# Side-chain swaps in a nanobody designed against a Cro protein

The target was the 8.4 kDa Cro protein, or possibly one domain of it. Its modelled binding site spanned helices and loops, mixing charged side chains, nonpolar patches and exposed backbone.

Target sequence: MNEVTFGEVIKSVRVSVVADVCGLTPKAIYKWLERGSLPRTEFTGETEYADKIAKASGGKYSAAQIRRIGKQQFVM

Starting nanobody (VHH) sequence: QVQLVETGGGLVQPGGSLRLSCTASGFTFSESTMNWVRQAPGKGLEWLSGIGHKRNKPYYVDSVKGRFTISRDNAKNTLYLQMNSLQPDDTAVYFCARNSPGDREDPDELAYWGQGTQVTVSS

The two are predicted to dock like this:
Amino acid sequence: MNEVTFGEVIKSVRVSVVADVCGLTPKAIYKWLERGSLPRTEFTGETEYADKIAKASGGKYSAAQIRRIGKQQFVM
Amino acid sequence: QVQLVETGGGLVQPGGSLRLSCTASGFTFSESTMNWVRQAPGKGLEWLSGIGHKRNKPYYVDSVKGRFTISRDNAKNTLYLQMNSLQPDDTAVYFCARNSPGDREDPDELAYWGQGTQVTVSS
């Protein structure tokens, strides 16, 4: 299956909307796009950004899907 | 003032084990997300593992998953890394690092670092 990319999801919801619902600046979202991944705090359980993005998408994407596609490339 | 001090590094044979400690002061350790990062000679920084404080959920990069265990003792303000099945490729300086509190521009920023402890895996 050709699954939607993390970048496509973020662009579909729009960077400004993602930043707003996550309580971050657009700069943070552009860094996510550059890496192709959510921040490490999402996977250590400190943040729930995927849930907020899923809600902002109107249910087009699930939180589980967003975490799965946004899990790759934990690089410094 | 934030301070992080790593100890427990050393020389170990392939297949051996080491336990690193990181003693923290100058901040509320129990409310901080903590990380281990390493740097092999002449190479860039490699994030290895992190542990949160809300859900206490450890996370590992694939190269160390199953061999390394991150843990914390909030009563002692100490972060640990148990390293098993060590190989020469694990030779590096190992750093303890803390996320920037409340960073809205880079939630992944590791703004506070220890001095590091050398781990050498050699026959």
């Amino acid at each position: 299956m050709n699954e939607v990319t993390f970048g496509e999801v973020i662009k579909s919801v729009r960077v400004s909307v993602v930043a707003d619902v996550c309580g971050l600046t657009p700069k943070a979202i552009y860094k996510w796009l550059e890496r192709g991944s959510l921040p490490r705090t999402e996977f250590t359980g400190e943040t729930e950004y995927a849930d907020k993005i899923a809600k902002a998408s109107g249910g087009k994407y699930s939180a589980a899907q967003i975490r799965r596609i946004g899990k790759q490339q934990f690089v410094m | 003032q934030v301070q992080l001090v790593e100890t427990g590094g050393g020389l170990v044979q392939p297949g051996g084990s080491l336990r690193l400690s990181c003693t923290a002061s100058g901040f509320t350790f129990s409310e901080s997300t903590m990380n281990w990062v390493r740097q092999a000679p002449g190479k860039g920084l490699e994030w290895l593992s992190g542990i949160g404080h809300k859900r206490n959920k450890p996370y590992y990069v694939d190269s160390v998953k199953g061999r390394f265990t991150i843990s914390r003792d909030n009563a002692k303000n100490t972060l640990y890394l148990q390293m098993n099945s060590l190989q020469p490729d694990d030779t590096a300086v190992y750093f303890c690092a803390r996320n920037s509190p409340g960073d809205r521009e880079d939630p992944d920023e590791l703004a506070y670092w220890g001095q590091g402890t050398q781990v050498t895996v050699s026959s």

No experiment stands behind these structures or binding outcomes; all are computed predictions. Numbering runs sequentially along each chain and follows no antibody scheme. Each variant was built from the best design so far, called the reference, and compared with it. Swaps were carried forward only where stated. All swapped residues belong to the binder, whose three recognition loops are CDR1, CDR2 and CDR3.

## Lysine in place of Asn56, phenylalanine in place of Arg104, tryptophan in place of Pro107

In CDR3, Arg104 hydrogen-bonded to the target backbone at Gly23 and Thr25 and lay against Leu24 and Thr25, while Pro107 rested on target Leu24 and Pro39. Asn56, in CDR2, had no steady partner. In this binder, the three swaps greatly reduced predicted binding.

The variant could not be placed reliably on the target. Tryptophan may have been too bulky for the proline's niche, though its effect was not isolated.

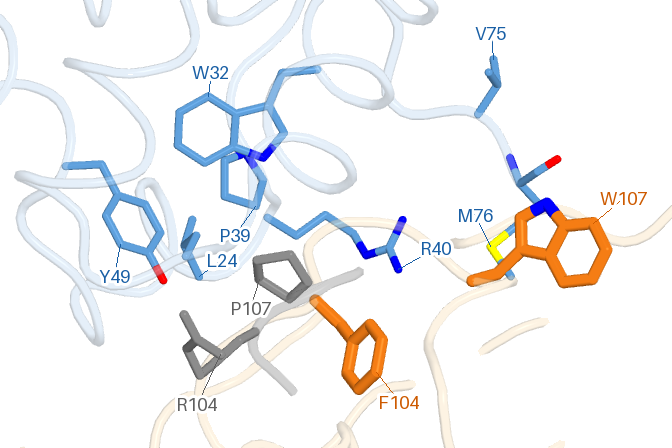
Tryptophan in place of Pro107 and phenylalanine in place of Arg104, overlaid on the reference pose near target Leu24, Trp32 and Pro39, with old side chains gray, new ones orange and target residues blue. The close-ups each come from a single predicted structure, whose polar contacts are dashed; the text follows the consensus of the predictions, so the two can differ.

## Leucine in place of Lys57, glycine in place of Pro101 and Arg104

Lys57, in CDR2, leaned on target Thr44. Pro101 made no lasting contact, and Arg104 held the target from Gly23 to Thr25. The computed verdict on these swaps was much worse binding.

No dependable binding geometry emerged. Two glycines could have loosened CDR3, raising the cost of ordering it against the target.

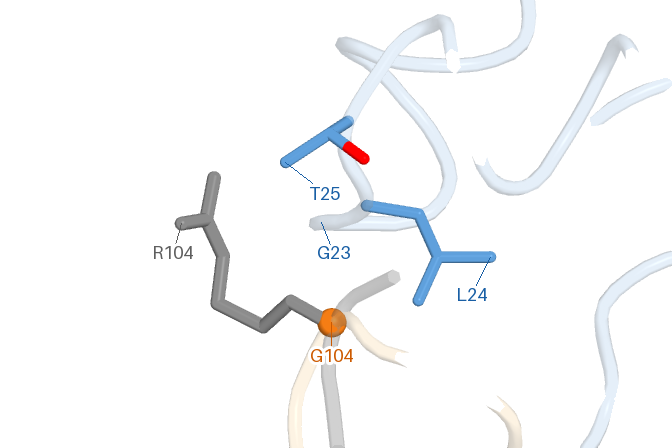
Glycine in place of Arg104, beside target Gly23, Leu24 and Thr25.

## Glutamate in place of Asn35

Asn35, in CDR1, had no steady contact with the target. Within the binder, this change decreased predicted affinity.

The modelled arrangement became uncertain, and no lost contact of the asparagine explained the result.

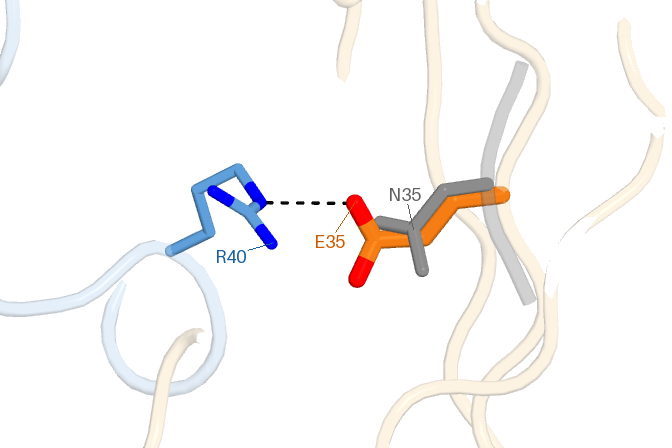
Glutamate in place of Asn35, near target Arg40.

## Phenylalanine in place of Tyr59, leucine in place of Asp108

Tyr59, in CDR2, lay against target Phe43, Lys71 and Phe74. Asp108, in CDR3, formed a salt bridge with target Arg35, touched Pro39 and Arg40, and hydrogen-bonded with Arg40. With these swaps, predicted binding weakened sharply.

The complex could not be modelled with confidence. Leucine's side chain can form neither salt bridges nor hydrogen bonds, making the loss of aspartate a plausible cause, although the other swap may have contributed.

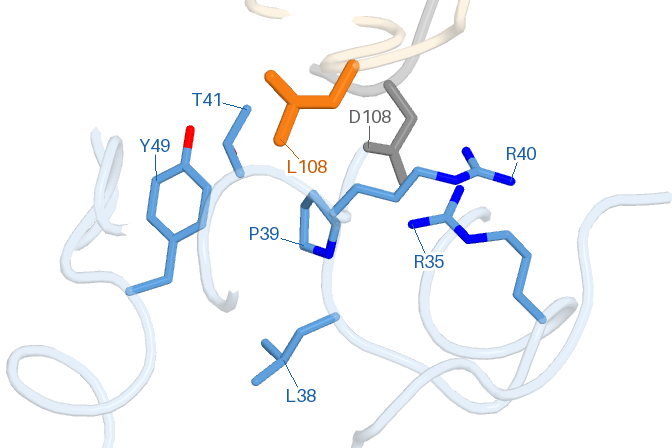
Leucine in place of Asp108, among target Arg35, Pro39, Arg40 and Thr41.

## Arginine in place of Glu31

Glu31, in CDR1, had no regular partner on the target. With arginine in place, the binder was predicted to roughly match the reference.

Arginine found no partner either, which probably explained why reversing the charge mattered so little. The starting design remained the reference.

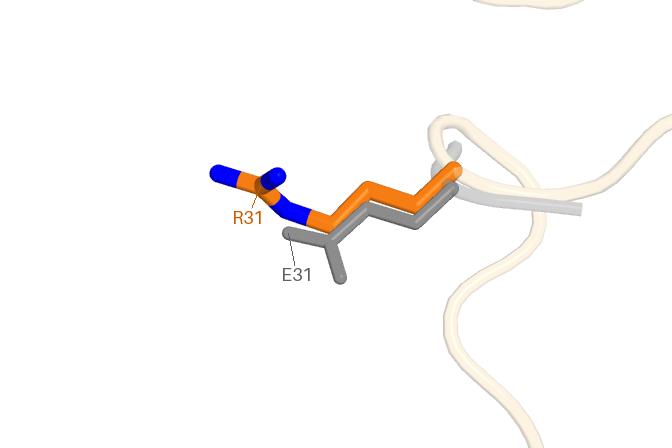
Arginine in place of Glu31, with no target residue near enough to draw.

## Arginine in place of Glu31, tyrosine in place of His53, asparagine in place of Lys57

His53, in CDR2, rested on target Glu46 and hydrogen-bonded to it through both backbone and side chain. Lys57 touched target Thr44, while Glu31 was unengaged. The expectation from the models was that these swaps strengthened binding, and the variant became the reference.

Tyr53 kept the packing and backbone bond to target Glu46 without the side-chain bond, and Asn57 still met Thr44. Arg31 remained unengaged and had been neutral alone, so the gain probably came from one or both CDR2 swaps.

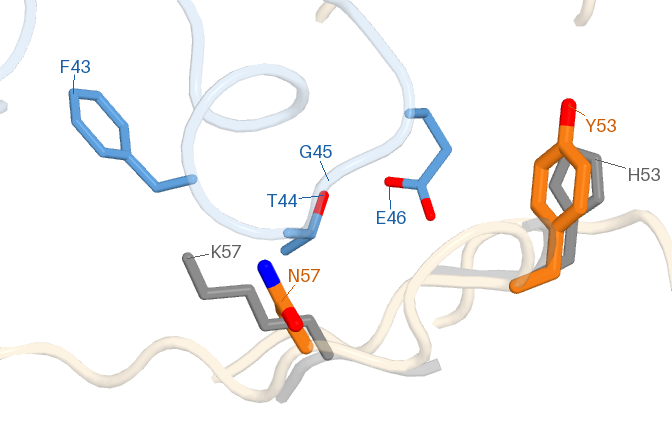
Asparagine in place of Lys57 and tyrosine in place of His53, along target Phe43 to Glu46.

## Tyrosine in place of Arg55, glycine in place of Asp108, valine in place of Leu110

Arg55, in CDR2, touched target Gly45 and paired with Glu48, but sat near the like-charged target Arg67. Asp108 bonded to the target backbone at Arg40 and Thr41, and Leu110, also in CDR3, grazed Arg40. In this binder, the swaps severely reduced predicted binding.

No trustworthy placement was found. Removing the Asp108 carboxylate was again a likely cause, though not separable from the other changes.

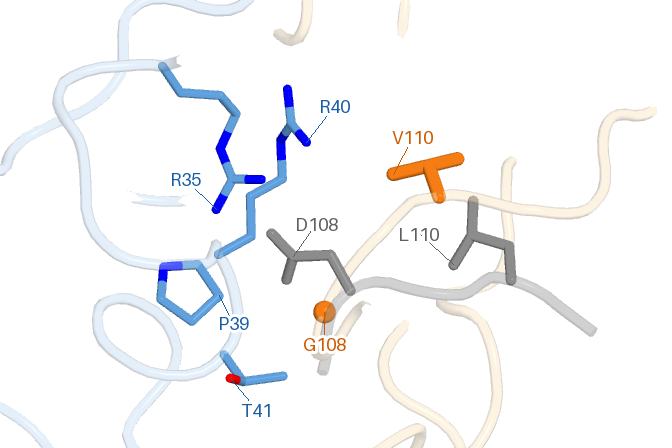
Glycine in place of Asp108 and valine in place of Leu110, near target Arg35 and Pro39 to Thr41.

## Alanine in place of Ser30, isoleucine in place of Asn57

Ser30, in CDR1, made no persistent contact, and Asn57 lay against target Thr44. The computed verdict was improved binding, and both swaps entered the reference.

Ile57 stayed on target Thr44, while Ala30 remained out of contact. A branched nonpolar side chain may suit the threonine's methyl group, but neither swap was tested alone.

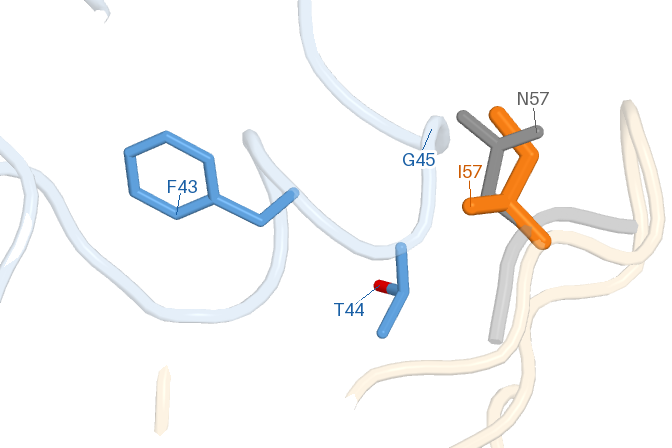
Isoleucine in place of Asn57, beside target Phe43, Thr44 and Gly45.

## Glutamine in place of Leu110

In this reference, Leu110 rested on target Met76. Within the binder, the change greatly decreased predicted affinity.

Gln110 left target Met76 and only brushed Arg40. Binder Lys54 gained a backbone bond to target Glu46, but binder Thr33 lost its packing there, and the Asp108 backbone lost its bond to target Arg40. A polar amide at this nonpolar position may have shifted how the whole binder sat.

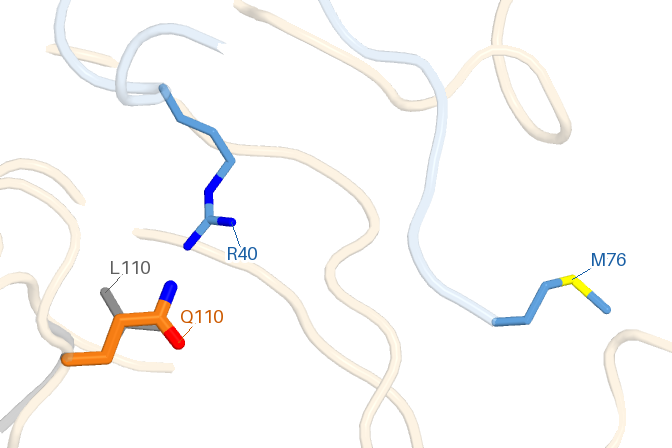
Glutamine in place of Leu110, with target Arg40 and Met76.

## Serine in place of Asp103

Asp103, in CDR3, made only glancing contact with target Leu24. With serine, predicted binding improved, and this variant became the reference.

Ser103 was equally marginal, and binder Lys54 lost its packing against target Glu46, so the contacts did not explain the gain. Removing a charge from an acid-rich loop may have eased repulsion within CDR3.

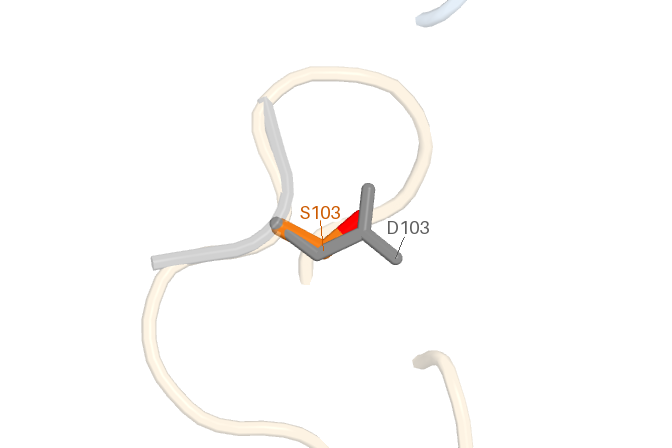
Serine in place of Asp103, with no target residue close enough to show.

## Arginine in place of Tyr53 and Ser103

Tyr53 lay on target Glu46 and bonded to it through the backbone, while Ser103 skimmed target Leu24. With both arginines in place, the binder was predicted to fall far short of the reference.

Despite its complementary charge, Arg53 made no steady contact, and binder Lys54 lost its bond to the target Glu46 backbone. Arg103 stayed peripheral, though binder Arg104 gained packing on target Thr25. The losses suggested that position 53 was better served by a ring than by a flexible cation.

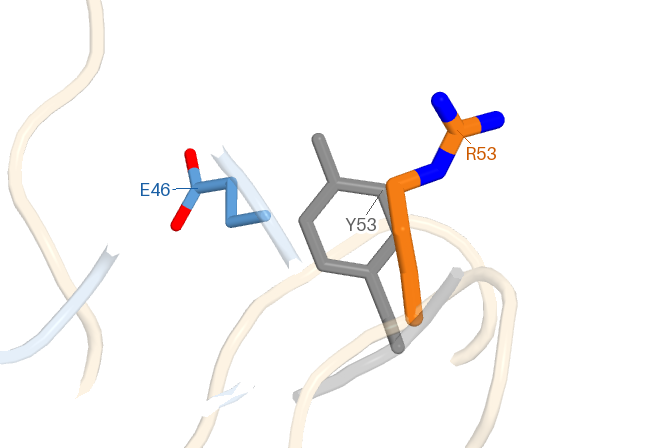
Arginine in place of Tyr53, near target Glu46.

## Histidine in place of Ile57, aspartate in place of Arg104

Ile57 touched target Thr44. Arg104 bonded to the target backbone at Gly23 through its side chain and at Thr25 through its own backbone. The models suggested that these swaps weakened binding greatly.

His57 reached target Thr44 and Gly45. Asp104 touched target Leu24 and bonded to Thr25 through its backbone, but the Gly23 bond was gone. Aspartate lacks arginine's reach and hydrogen-bond donors, which may have outweighed the added contacts; histidine could also have been costly.

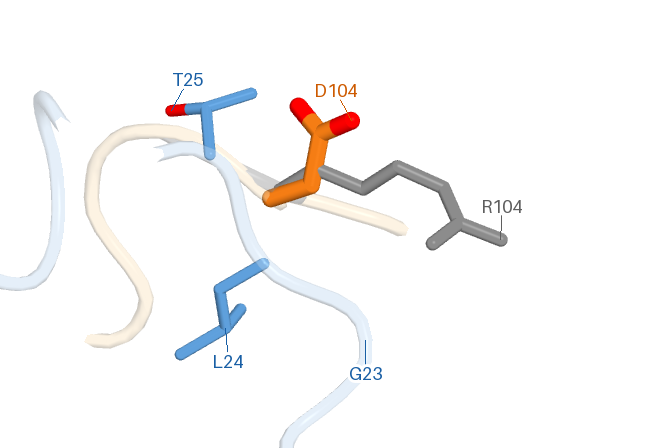
Aspartate in place of Arg104, beside target Gly23, Leu24 and Thr25.

## Serine in place of Ala30, glutamate in place of Arg31, alanine in place of Ser100

None of the old residues had a steady target partner, and the two CDR1 swaps restored starting residues. In this binder, the combination reduced predicted binding.

The new residues were equally unengaged, so contacts offered no explanation. An indirect effect on loop shape was possible.

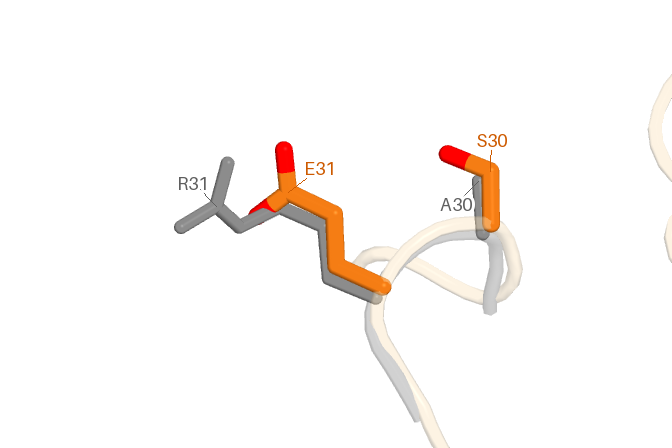
Serine in place of Ala30 and glutamate in place of Arg31, with no target residue within drawing range.

## Glutamine in place of Asn35, histidine in place of Gly52

Asn35 now lightly touched target Arg40, and Gly52, in CDR2, just reached target Thr44 and Glu46. The computed verdict was far worse binding.

The binder's position on the target became uncertain. Both swaps added bulk close to the target surface, so crowding was a reasonable inference.

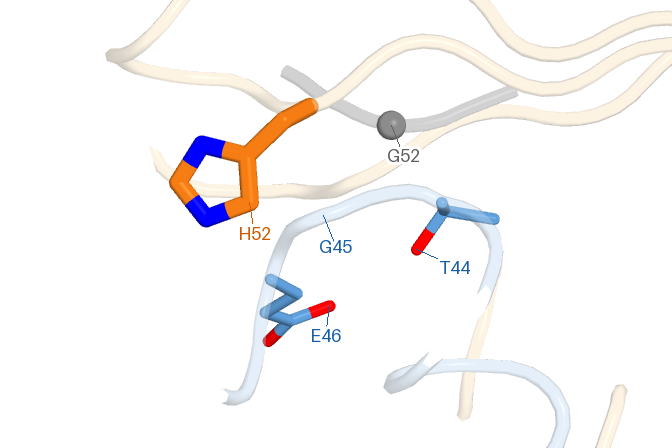
Histidine in place of Gly52, next to target Thr44, Gly45 and Glu46.

## Threonine in place of Asp108

Asp108 paired with target Arg35, nestled against Pro39 and Arg40, and hydrogen-bonded with Arg40 and Thr41. Within the binder, this single change sharply decreased predicted affinity.

No reliable complex was obtained. Threonine is polar but uncharged, and probably could not replace a carboxylate that engaged both an arginine and the target backbone. This variant isolated the importance of Asp108, in line with those carrying leucine or glycine there.

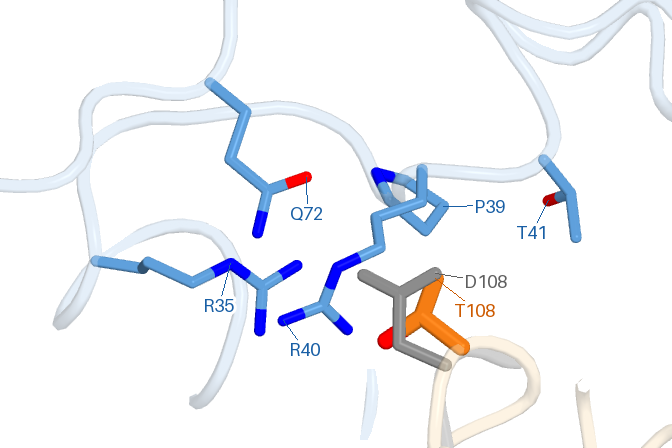
Threonine in place of Asp108, among target Arg35, Pro39, Arg40 and Thr41.

## Tyrosine in place of Thr33, asparagine in place of Gly52, glutamate in place of Tyr59

Thr33, in CDR1, touched and hydrogen-bonded to target Glu46. Gly52 grazed target Thr44 and Glu46, and Tyr59 lay on target Phe43 and Lys71. With these swaps, predicted binding weakened greatly.

Glu59 formed a salt bridge with target Lys71 and touched Phe43, Thr44 and Phe74. Asn52 bonded to the target Thr44 backbone, and Tyr33 met Thr44 and Glu46. However, binder positions 33, 53 and 54 all lost their hydrogen bonds to target Glu46, suggesting that added bulk had displaced that loop.

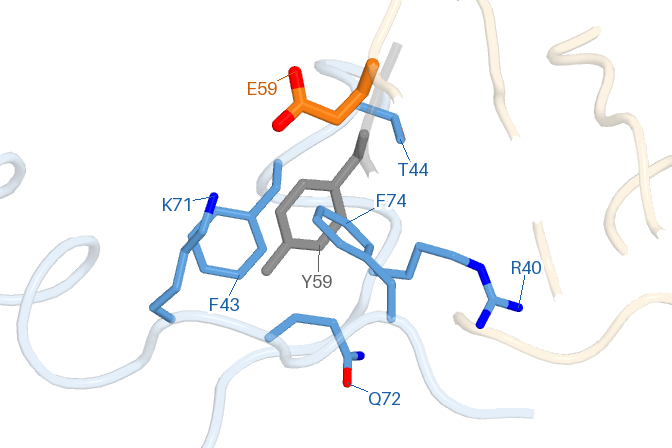
Glutamate in place of Tyr59, near target Phe43, Thr44, Lys71 and Phe74.

## Isoleucine in place of Thr33, glutamine in place of Arg104, leucine in place of Glu105

Thr33 bonded to target Glu46, and Arg104 to target Gly23 and Thr25. Glu105, in CDR3, lay along target Thr25 and formed a salt bridge with Lys27. With these swaps in place, the binder was predicted to underperform the reference by a wide margin.

Ile33 still touched target Glu46, Gln104 kept the backbone bond to Thr25, and Leu105 rested on Thr25. Yet each had lost a polar side-chain interaction. New contacts from binder Lys54 and Arg55 to target Glu46 and Glu48 apparently did not compensate.

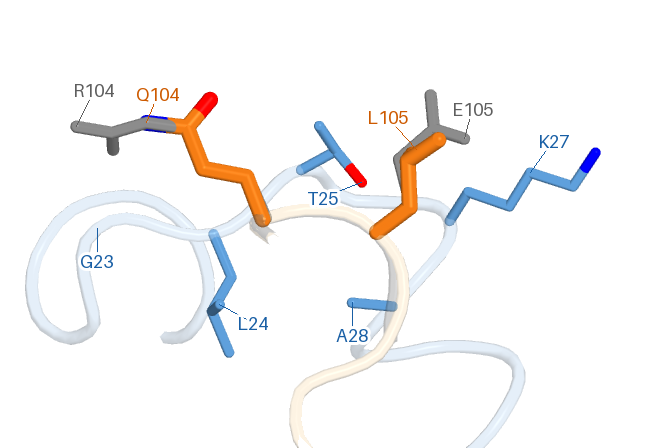
Leucine in place of Glu105 and glutamine in place of Arg104, near target Gly23, Thr25 and Lys27.

## Phenylalanine in place of Tyr59, arginine in place of Asp106

Tyr59 rested on target Phe43 and Lys71, while Asp106, in CDR3, formed a salt bridge with target Lys31. The expectation from the models was much weaker binding.

Phe59 kept the ring's contacts and added target Phe74. Arg106 put a positive charge beside target Lys31, while binder Pro107 lost contact with target Tyr49 and Asp108 lost its bond to target Thr41. Repulsion was the likelier cause, although phenylalanine was never tested alone.

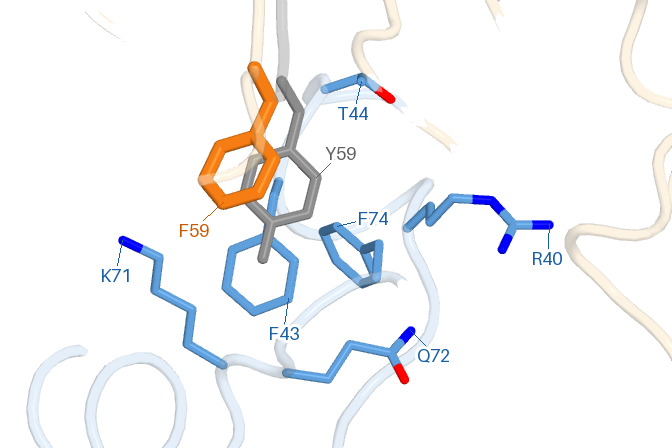
Phenylalanine in place of Tyr59, near target Phe43, Lys71 and Phe74.

## What this target wants from a binder

The best design was the reference established by serine in place of Asp103, which also carried Ala30, Arg31, Tyr53 and Ile57. It was predicted to bind far better than the starting nanobody, with a confidently modelled interface.

Final sequence: QVQLVETGGGLVQPGGSLRLSCTASGFTFARSTMNWVRQAPGKGLEWLSGIGYKRNIPYYVDSVKGRFTISRDNAKNTLYLQMNSLQPDDTAVYFCARNSPGSREDPDELAYWGQGTQVTVSS

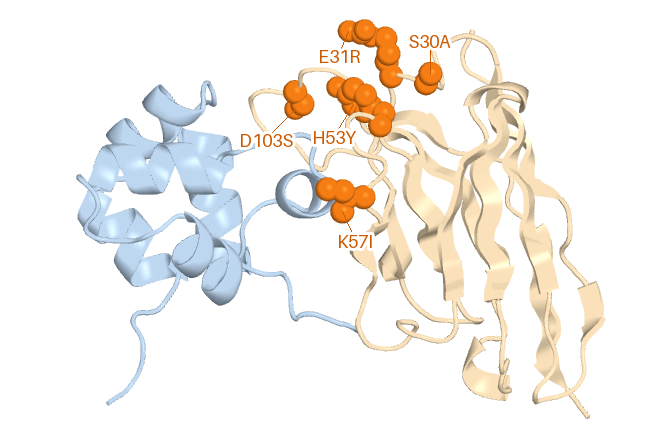
The final complex, with the target pale blue, the binder pale orange and side chains that differ from the start as orange spheres.

The predictions favored a CDR3 whose acids met the target's basic residues: binder Glu105 with target Lys27, Asp106 with Lys31, and Asp108 with Arg35. The evidence was clearest for Asp108, which also held the target backbone at Arg40 and Thr41. Alongside these, the models favored a long hydrogen-bond donor at binder position 104, a compact proline at 107 against target Leu24, Pro39 and Tyr49, and nonpolar leucine at 110.

Around target Phe43 to Glu46, the preferred binder had a small hydroxyl-bearing residue at 33, glycine at 52, aromatic rings at 53 and 59, and isoleucine at 57, with Lys54 bonding to the target backbone. These preferences came from combined swaps and were less certain. At the peripheral binder position 103, serine was favored over aspartate.

The predictions argued against removing or reversing the interface acids, enlarging binder Gly52 or Pro107, replacing Arg104, or putting a polar amide at 110. Variants that gained new contacts while giving up the hydrogen bonds to target Gly23 or Glu46 altogether were predicted to bind much more weakly.